Editing a minibinder against a Nitrospinota response regulator

The target is a two-component system response regulator from Nitrospinota, or possibly one domain of it.

Target sequence: MTIIDKVSGTRGKILVIDDEEDVREVLRLHLESAKYTVLEASDGQEALKMMESGSNLLQVGLIICDIRMPKVNGIEAIDFLKQHAPSIPIIVITGYPDSELAVSLLKKGVRDYMVKPVEKEKLLAKVKEILAAPQDFQYA

Starting binder sequence: SARKEYERRFKEAKRLKNEIMKLIAEIKRKGEASEEEDRRLERLIEEYRIAFRRLWIAWRRLKASQ

This is the structural model for those sequences.
């Protein structure tokens, strides 16, 4: 009963991956103000450890990550998650927008991208849009 | 080879995920889990966590061999 209750509800957990603590804190506060549960990681390896904890692999419904993480294993971890957990949408945050980057990210299956600094209202609107979509249709 | 190891780990993790999703769907259709179903789901989730970590290790090894 308890384990099925944990994994059968909405996938309402959001994983935020950014090496800058101040950025993660702002994103966390914005998301928690809308009553989302937020998990934090400073890089891709920490993100994978977080995903492997408890039932998070089944409960995380969105990943928000910075594209310019400084560690090589961080980039590898995001690529791995896109390939092997494709049902979990990923939003990329960038301070360096351009149309070629946007097209490349969309072709790789990233759901959307946002330009730093991330405004609260824009963040919450995008998160609401993404989490309203059925998660199961992304398994195929 | 690194590629064959990766492919084996990918299939294992995918199988476990599919089993978990199938069991969840059956429980949701019934409206509640029996004690046995709850224990089985817990075991499958644990196996899946282990398989996912092994898949990550195999994937990194494959990328390093290229």
């Amino acid at each position: 009963m308890t384990i099925i209750d944990k994994v059968s509800g909405t996938r309402g957990k959001i994983l935020v991956i950014d090496d800058e603590e101040d950025v993660r804190e702002v994103l966390r506060l914005h998301l928690e103000s809308a009553k989302y549960t937020v998990l934090e990681a400073s890089d891709g390896q920490e993100a994978l450890k977080m995903m492997e904890s408890g039932s998070n692999l089944l409960q995380v419904g969105l990943i928000i990550c910075d594209i310019r993480m400084p560690k090589v294993n961080g980039i590898e971890a995001i690529d791995f998650l896109k390939q092997h957990a494709p049902s979990i949408p990923i939003i990329v945050i960038t301070g360096y927008p351009d149309s070629e980057l946007a097209v490349s990210l969309l072709k790789k299956g990233v759901r959307d991208y946002m330009v730093k600094p991330v405004e609260k209202e824009k963040l919450l609107a995008k998160v609401k849009e993404i989490l309203a979509a059925p998660q199961d249709f992304q398994y195929a | 080879s690194a590629r064959k190891e990766y492919e084996r780990r990918f299939k294992e993790a995918k199988r476990l995920k599919n089993e978990i999703m199938k069991l969840i769907a059956e429980i949701k259709r019934k409206g509640e889990a029996s004690e046995e179903e709850d224990r089985r789901l817990e075991r499958l989730i644990e196996e899946y966590r282990i398989a996912f970590r092994r898949l990550w290790i195999a994937w990194r090894r494959l990328k390093a061999s290229q």

Every structure and binding outcome here is a computer prediction, not a measurement.

Step 1. On the binder's first helix, Met21 rests against target Tyr139, while Ile50 on the second helix has no steady partner. What does Met21Tyr + Ile50Thr do?

Prediction: The modelled interaction gets stronger, and this design becomes the incumbent, the best so far and the basis for further edits. Tyr21 keeps target Tyr139 and adds Leu58 and Phe137, while Thr50 finds no lasting contact. The ring may cover more hydrophobic surface, though the two edits are not tested separately.

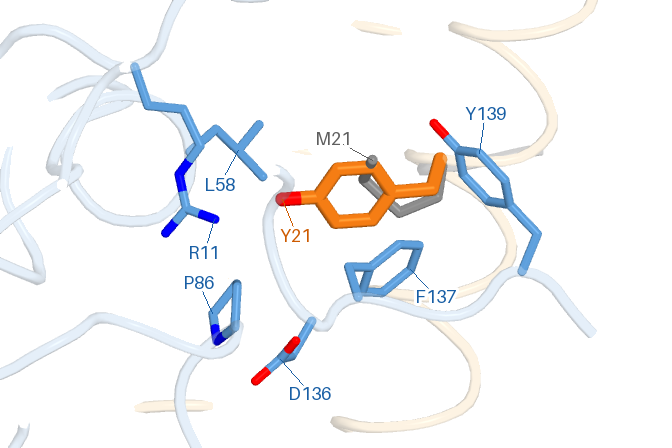
Met21Tyr near target Leu58, Phe137 and Tyr139, with the old side chain gray, the new one orange and target residues blue. Dashes in these pictures mark polar contacts in a single prediction; a bond that most other predictions lack is treated as absent in the text.

Step 2. On the second helix, Leu55 touches target Phe80 and His84, and Trp56 lies against target Leu48, Glu76, Ala77 and Phe80. How does Leu55Val + Trp56Lys fare?

Prediction: Predicted binding is greatly reduced, and the incumbent stays. The binder cannot be placed reliably, so its new contacts are unknown. Lysine probably suits this largely hydrophobic patch poorly, and valine is shorter and less helix-friendly than leucine.

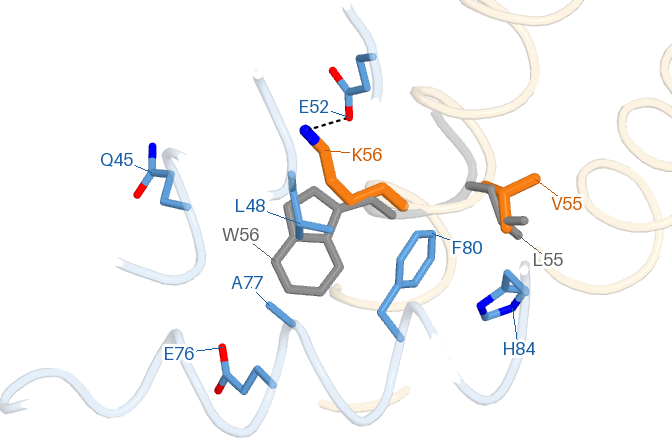
Leu55Val + Trp56Lys, shown with target Leu48, Glu76, Phe80 and His84.

Step 3. Midway along the second helix, Arg49 lies along target Glu52 to Gly54 and hydrogen-bonds to that backbone, while Arg53 touches target Glu52. What follows from Arg49Gly + Arg53Tyr?

Prediction: The modelled interaction gets much stronger, and both edits join the incumbent. Gly49 only grazes the target, while Tyr53 hydrogen-bonds to target Gln45 and lies against Leu48, Lys49 and Glu52. Binder Ile45, Tyr48 and Phe52 also gain contacts, although the first helix loses some. Plausibly, glycine lets the second helix settle closer while tyrosine supplies a broad face and a polar tip.

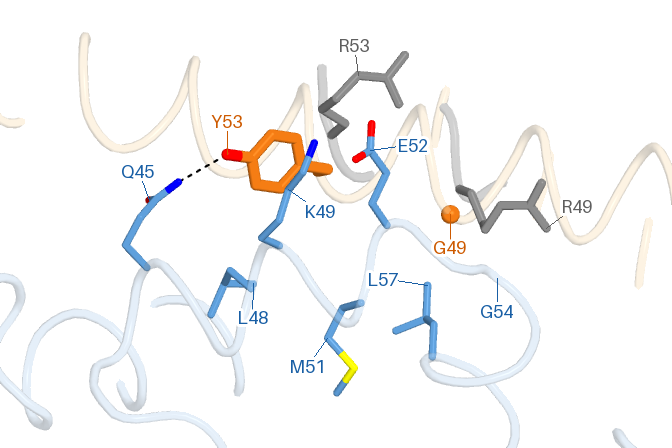
Arg49Gly + Arg53Tyr beside target Gln45, Leu48, Lys49, Glu52 and Gly54.

Step 4. Binder Phe10, on the first helix, meets target His84. Binder Phe52 nestles among target Leu48, Met51, Leu57, Phe80, Leu81, His84 and Ala85. What happens with Phe10Gln + Phe52Ile?

Prediction: The incumbent holds, as predicted binding is sharply reduced. Gln10 only brushes target His84, and Ile52 reaches just Leu57 and Phe80 of the target pocket. Isoleucine is hydrophobic but seems too small to fill it, and the loss of the ring at position 10 may contribute.

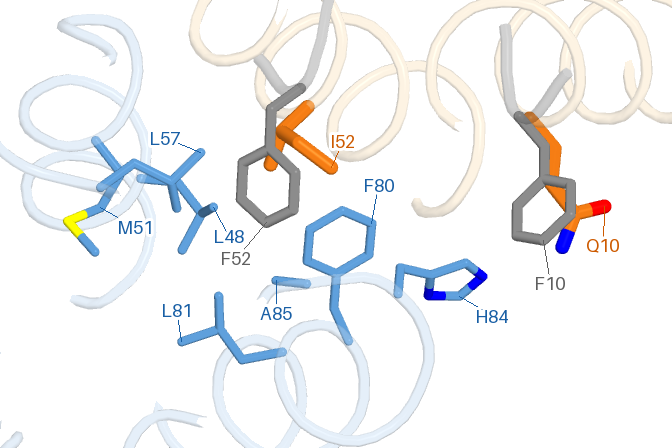
Phe10Gln + Phe52Ile among target Leu48, Leu57, Phe80 and His84.

Step 5. Lys17 on the first helix makes faint contact with target Gln138, and Gly49 skims target Met51 to Gly54 and Leu57. Where does Lys17Asp + Gly49Asn lead?

Prediction: The modelled interaction gets much weaker, so neither edit is kept. Asp17 touches target Gln138, and Asn49 hydrogen-bonds to the backbone of target Gly54, but binder Ile45 and Tyr48 lose contacts. A side chain at 49 may hold the helix away, costing more than a hydrogen bond repays.

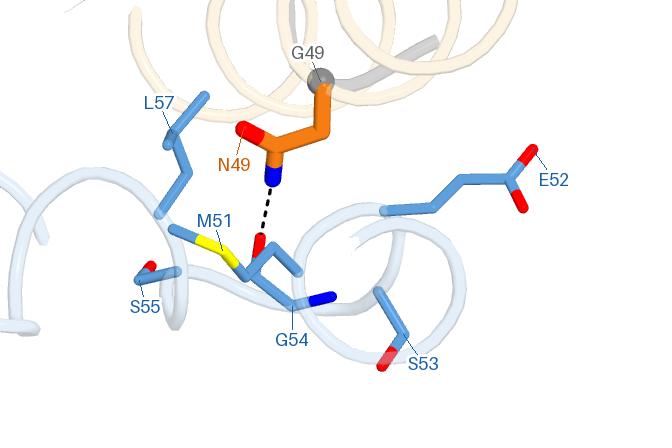
Gly49Asn next to target Glu52, Ser53 and Gly54.

Step 6. Binder Ile27, late in the first helix, touches target Ile4, and Arg60, late in the second, forms a salt bridge with target Glu76. What comes of Ile27Leu + Arg60Gly?

Prediction: Predicted binding is reduced, and the incumbent remains. Leu27 still meets target Ile4, but Gly60 has no steady partner. The lost charge pair is a likely cause, and glycine may also loosen the helix.

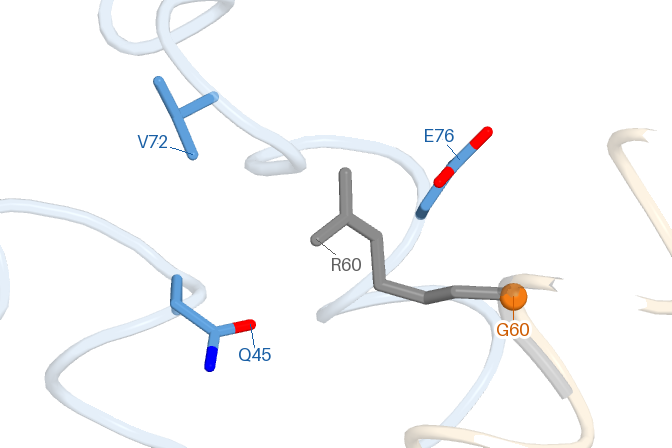
Arg60Gly with target Gln45, Val72 and Glu76.

Step 7. Binder Tyr21 now rests on target Phe137. Binder Trp59 spans target Glu76, Asp79, Phe80 and His84 and hydrogen-bonds to Gln83. How does Tyr21Phe + Trp59Phe compare?

Prediction: Predicted binding is essentially unchanged, so the incumbent is retained. Phe21 keeps target Phe137, Phe59 touches only target Phe80, and binder Lys17 gains target Tyr139. An aromatic ring at each position may be enough, with tryptophan's wider contacts adding less than they appear to.

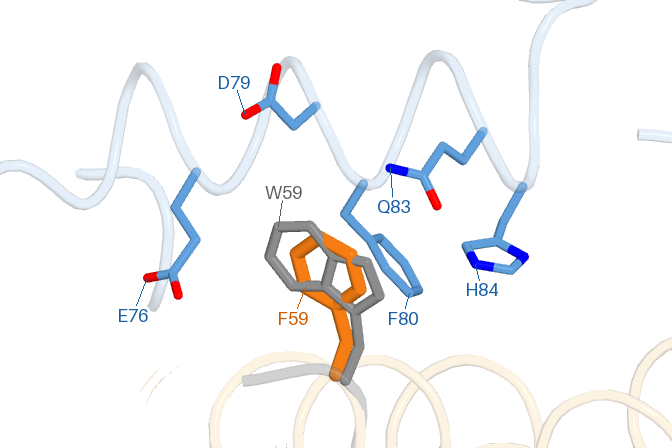
Trp59Phe facing target Glu76, Phe80, Gln83 and His84.

Step 8. Binder Tyr53 bonds to target Gln45 and covers Leu48, Lys49 and Glu52, while binder Arg60 pairs with target Glu76. What about Tyr53Gln + Arg60Gln?

Prediction: The modelled interaction gets weaker, and the pair is dropped. Gln53 keeps target Lys49 and Glu52 but misses Leu48 and Gln45. Gln60 trades the salt bridge for a hydrogen bond to target Gln45. Either the missing ring or the missing charge could explain the decline.

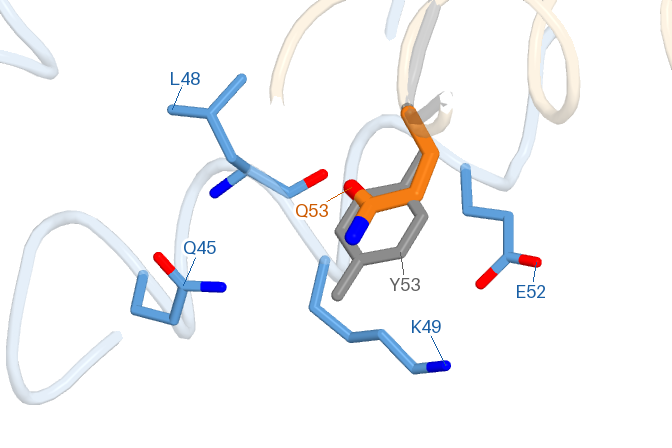
Tyr53Gln beside target Gln45, Leu48, Lys49 and Glu52.

Step 9. Binder Tyr53 lies along the target helix from Gln45 to Glu52, and binder Trp59 along the one from Glu76 to His84. What is the effect of Tyr53Arg + Trp59Phe?

Prediction: A large reduction in predicted binding leaves the incumbent in place. Arg53 touches only target Glu52, Phe59 only target Phe80, and binder Trp56 loses its hydrogen bond to target Gln45. Since Phe59 is tolerated in step 7, suspicion falls mainly on the arginine.

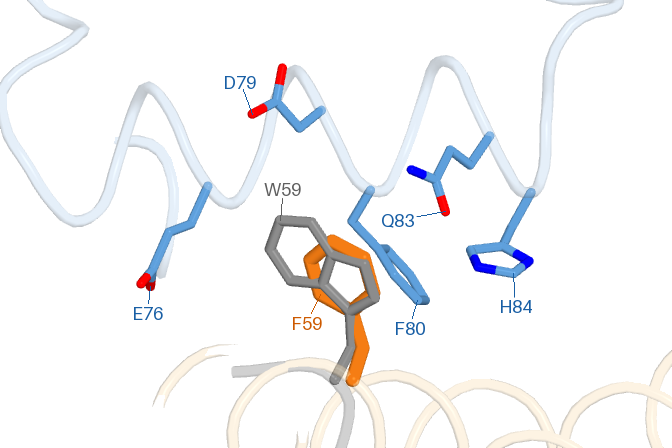
Trp59Phe near target Asp79, Phe80 and Gln83.

Step 10. The same binder rings hydrogen-bond to the target, Tyr53 to Gln45 and Trp59 to Gln83. What if the edits are Tyr53Arg + Trp59Lys?

Prediction: The modelled interaction gets far weaker, and nothing is carried forward. Lys59 keeps target Phe80 and the bond to Gln83, but Arg53 again reaches only target Glu52. Flexible, charged chains probably replace ring surfaces poorly here, although lysine's own share is unclear.

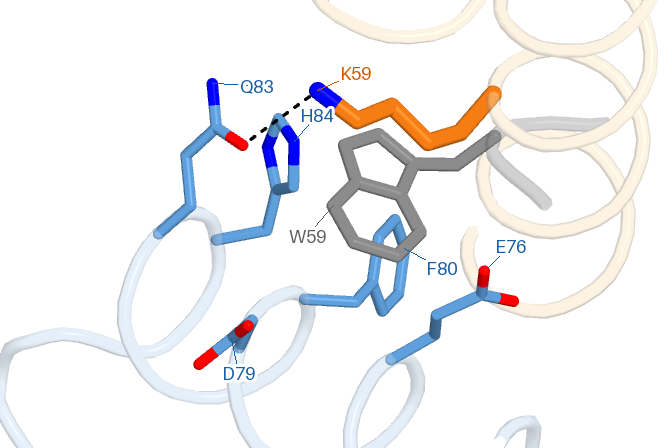
Trp59Lys with target Glu76, Phe80 and Gln83.

Step 11. Binder Tyr21 meets target Phe137, and Tyr53 covers the patch around target Leu48. What does Tyr21Met + Tyr53Arg, which restores both starting residues, produce?

Prediction: Predicted binding is greatly reduced, and the incumbent stands. Met21 merely grazes target Gln138. Arg53 forms a salt bridge with target Glu52 but gives up the tyrosine's other partners. Binder Gly49 is still present, so it apparently cannot sustain the gains without these tyrosines.

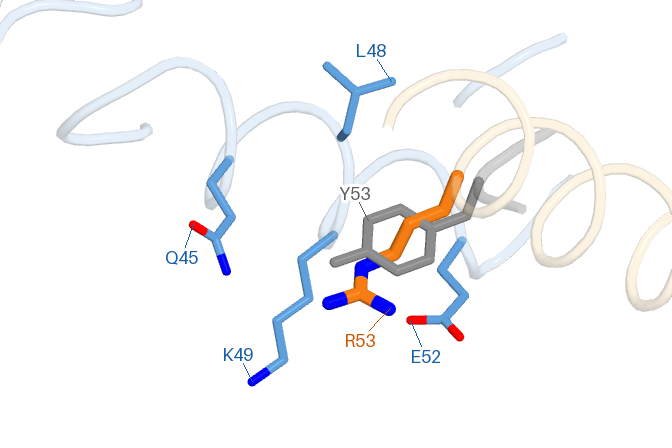
Tyr53Arg alongside target Gln45, Leu48 and Glu52.

Step 12. Binder Thr50 brushes target Glu52, and binder Leu55 sits against target Phe80 and His84. How does Thr50His + Leu55Ser turn out?

Prediction: The modelled interaction gets weaker, so both edits are set aside. His50 hydrogen-bonds to target Glu52, but Ser55 loses target His84 and binder Tyr21 loses target Phe137. Small, polar serine probably covers the target's rings less well than leucine.

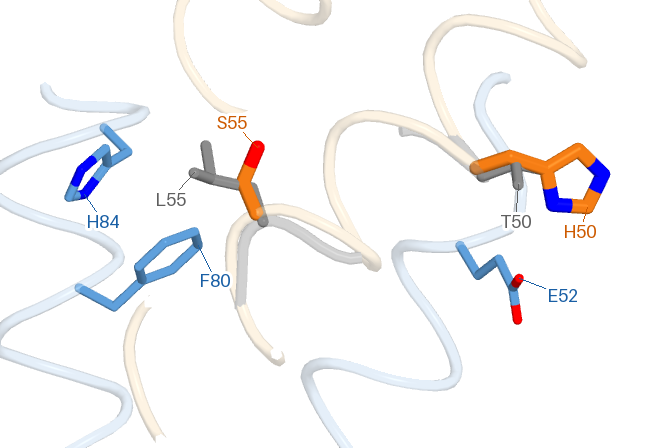
Thr50His + Leu55Ser with target Glu52, Phe80 and His84.

Step 13. On the second helix, Tyr48 lies against target Leu57 and Leu58, and Leu55 against target Phe80 and His84. What does Tyr48Trp + Leu55Phe bring?

Prediction: The incumbent stays, because predicted binding is reduced. Both larger residues keep the same partners, while binder Tyr6 loses target His84 and binder Ile45 loses target Val7. The extra bulk may displace neighbours, though contacts also appear elsewhere and the cause is uncertain.

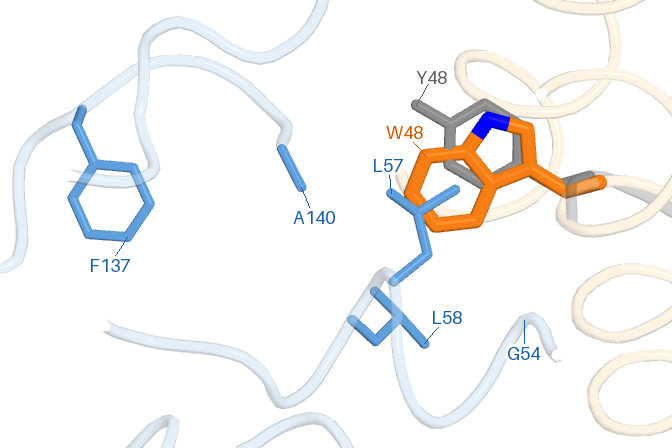
Tyr48Trp near target Leu57, Leu58 and Phe137.

Step 14. Glu46 on the second helix scarcely reaches target Glu52. Binder Trp56 bonds to target Gln45 and covers Leu48, Glu76, Ala77 and Phe80. What results from Glu46Gln + Trp56Met?

Prediction: The modelled interaction gets weaker, leaving the incumbent as it is. Gln46 has no steady contact, and Met56 retains only target Leu48 and Phe80. Methionine seems to preserve part of the hydrophobic fit, but it lacks tryptophan's breadth and hydrogen-bond donor.

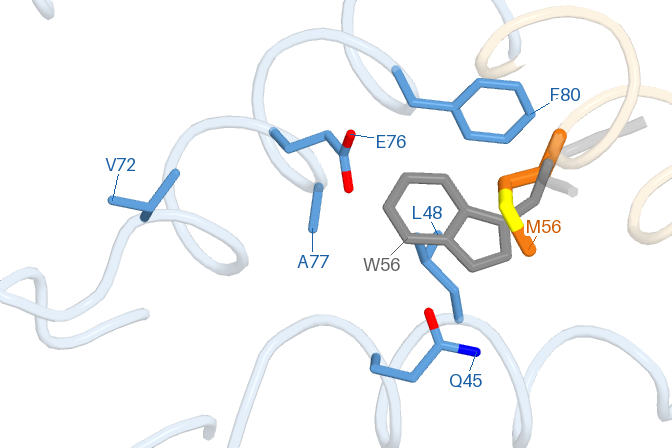
Trp56Met among target Gln45, Leu48, Ala77 and Phe80.

Step 15. Binder Gly49 and Thr50 both make only light contact around target Glu52. What happens with Gly49Tyr + Thr50His?

Prediction: Predicted binding is steeply reduced, and neither edit survives. Tyr49 touches target Glu52, Gly54, Ser55, Leu57 and Leu58, and His50 bonds to target Glu52. Yet binder Ile45 and Tyr48 lose the same contacts as with asparagine in step 5, which suggests that side chains at 49 crowd out their neighbours' packing.

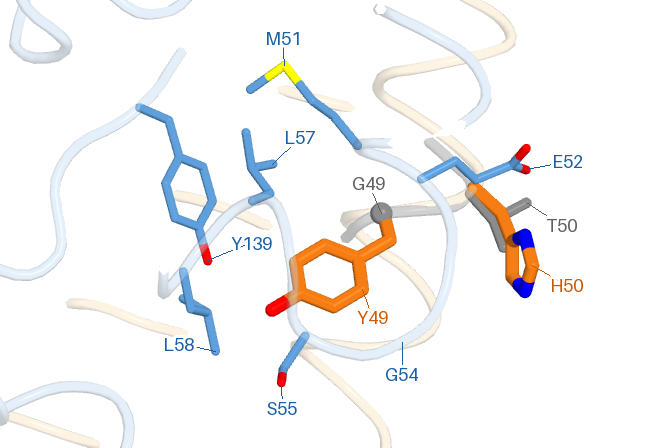
Gly49Tyr + Thr50His beside target Glu52, Gly54, Leu57 and Leu58.

Step 16. Binder Thr50 sits at the edge of target Glu52, and Trp59 spreads over the surface around target Phe80. How does Thr50Ile + Trp59Phe fare?

Prediction: Predicted binding is about the same, and the incumbent continues. Ile50 makes a backbone-to-backbone hydrogen bond with target Glu52, which needs no particular side chain, and Phe59 touches target Glu76 and Phe80. As in step 7, a smaller ring appears adequate at 59.

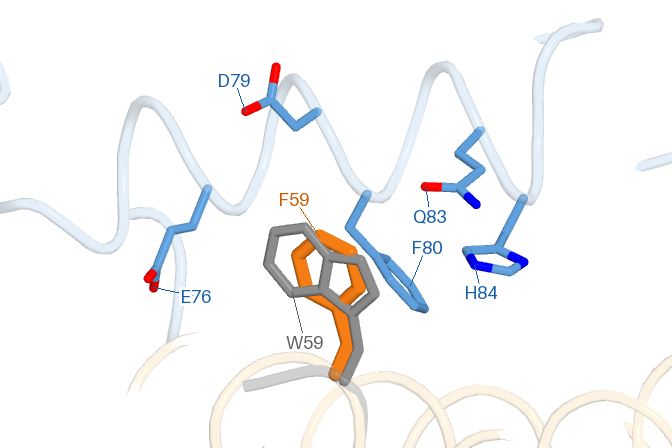
Trp59Phe shown with target Glu76, Asp79 and Phe80.

Step 17. Binder Phe10 leans on target His84, and Tyr53 reaches from target Gln45 to Glu52. What does Phe10Tyr + Tyr53Arg do?

Prediction: The modelled interaction gets much weaker, so the pair is discarded. Tyr10 keeps target His84, and Arg53 forms a salt bridge with target Glu52, but binder Phe52 loses target Leu48 and Met51. Every return to Arg53 also breaks the bond from binder Trp56 to target Gln45, suggesting that Tyr53 helps seat its neighbours.

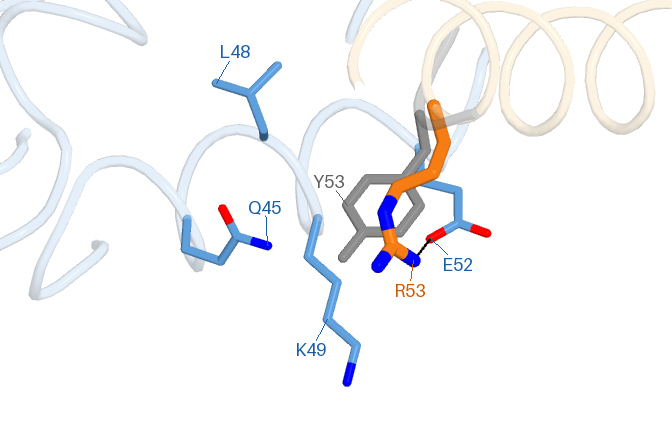
Tyr53Arg near target Gln45, Leu48, Lys49 and Glu52.

Step 18. Ile45 on the second helix contacts target Ile3, Val7, Gly54 and Leu58, while Thr50 skims target Glu52. What follows from Ile45Val + Thr50Ala?

Prediction: With predicted binding practically unchanged, the incumbent is kept. Val45 holds the same partners and adds target Ser55, and Ala50 bonds through its backbone to that of target Glu52. Valine, also branched and hydrophobic, seems to do isoleucine's job.

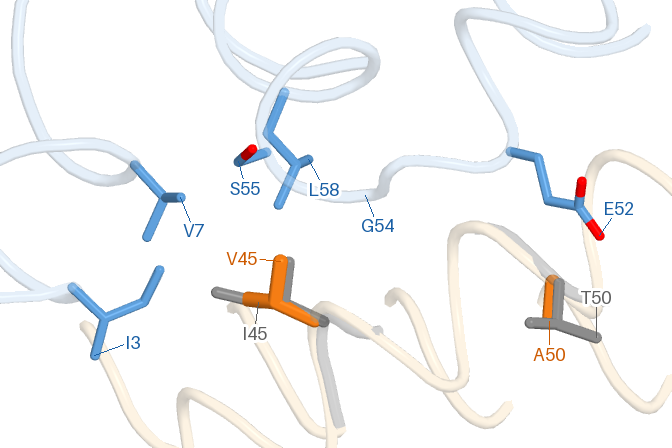
Ile45Val + Thr50Ala with target Ile3, Val7, Glu52 and Leu58.

The best design overall is the one from step 3, carrying Met21Tyr + Arg49Gly + Ile50Thr + Arg53Tyr. Its predicted binding is greatly improved over the start, and its interface is modelled with confidence.

Final binder sequence: SARKEYERRFKEAKRLKNEIYKLIAEIKRKGEASEEEDRRLERLIEEYGTAFYRLWIAWRRLKASQ

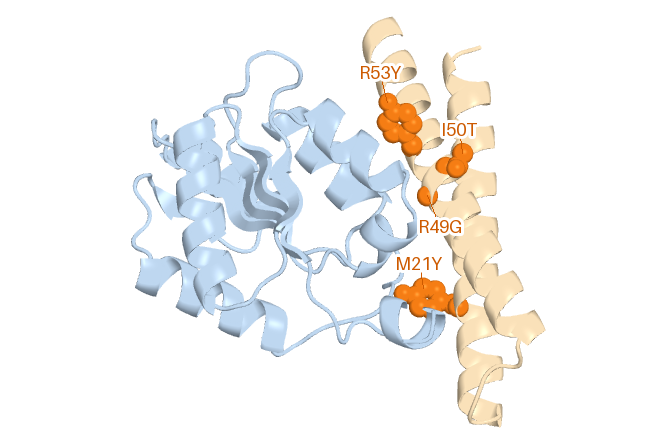
The whole final complex, with the target pale blue, the binder pale orange and side chains that differ from the start as orange spheres.

What, then, does this target want from a binder? Since all edits come in pairs, single-position preferences are inferences. The predictions favor an aromatic core on the second helix: Phe52 in the pocket lined by target Leu57, Phe80 and Leu81, with binder Tyr53 and Trp56 covering target Leu48 and hydrogen-bonding to target Gln45. Around that core they favor glycine at binder position 49, a medium-sized leucine at 55, and Arg60 opposite target Glu76.

The predictions allow more freedom elsewhere on the binder: tyrosine or phenylalanine at 21, tryptophan or phenylalanine at 59, isoleucine or valine at 45, and threonine, isoleucine or alanine at 50. The favored design also keeps Tyr48 against target Leu57 and Leu58, Tyr6 and Phe10 against target His84, and Ile24, Ile27 and Leu41 around target Ile4.

They disfavor adding a side chain at 49, replacing the core rings with aliphatic, polar or charged residues, and enlarging 48 and 55 together. In these models, a new hydrogen bond or salt bridge does not make up for disturbing the fit of the core.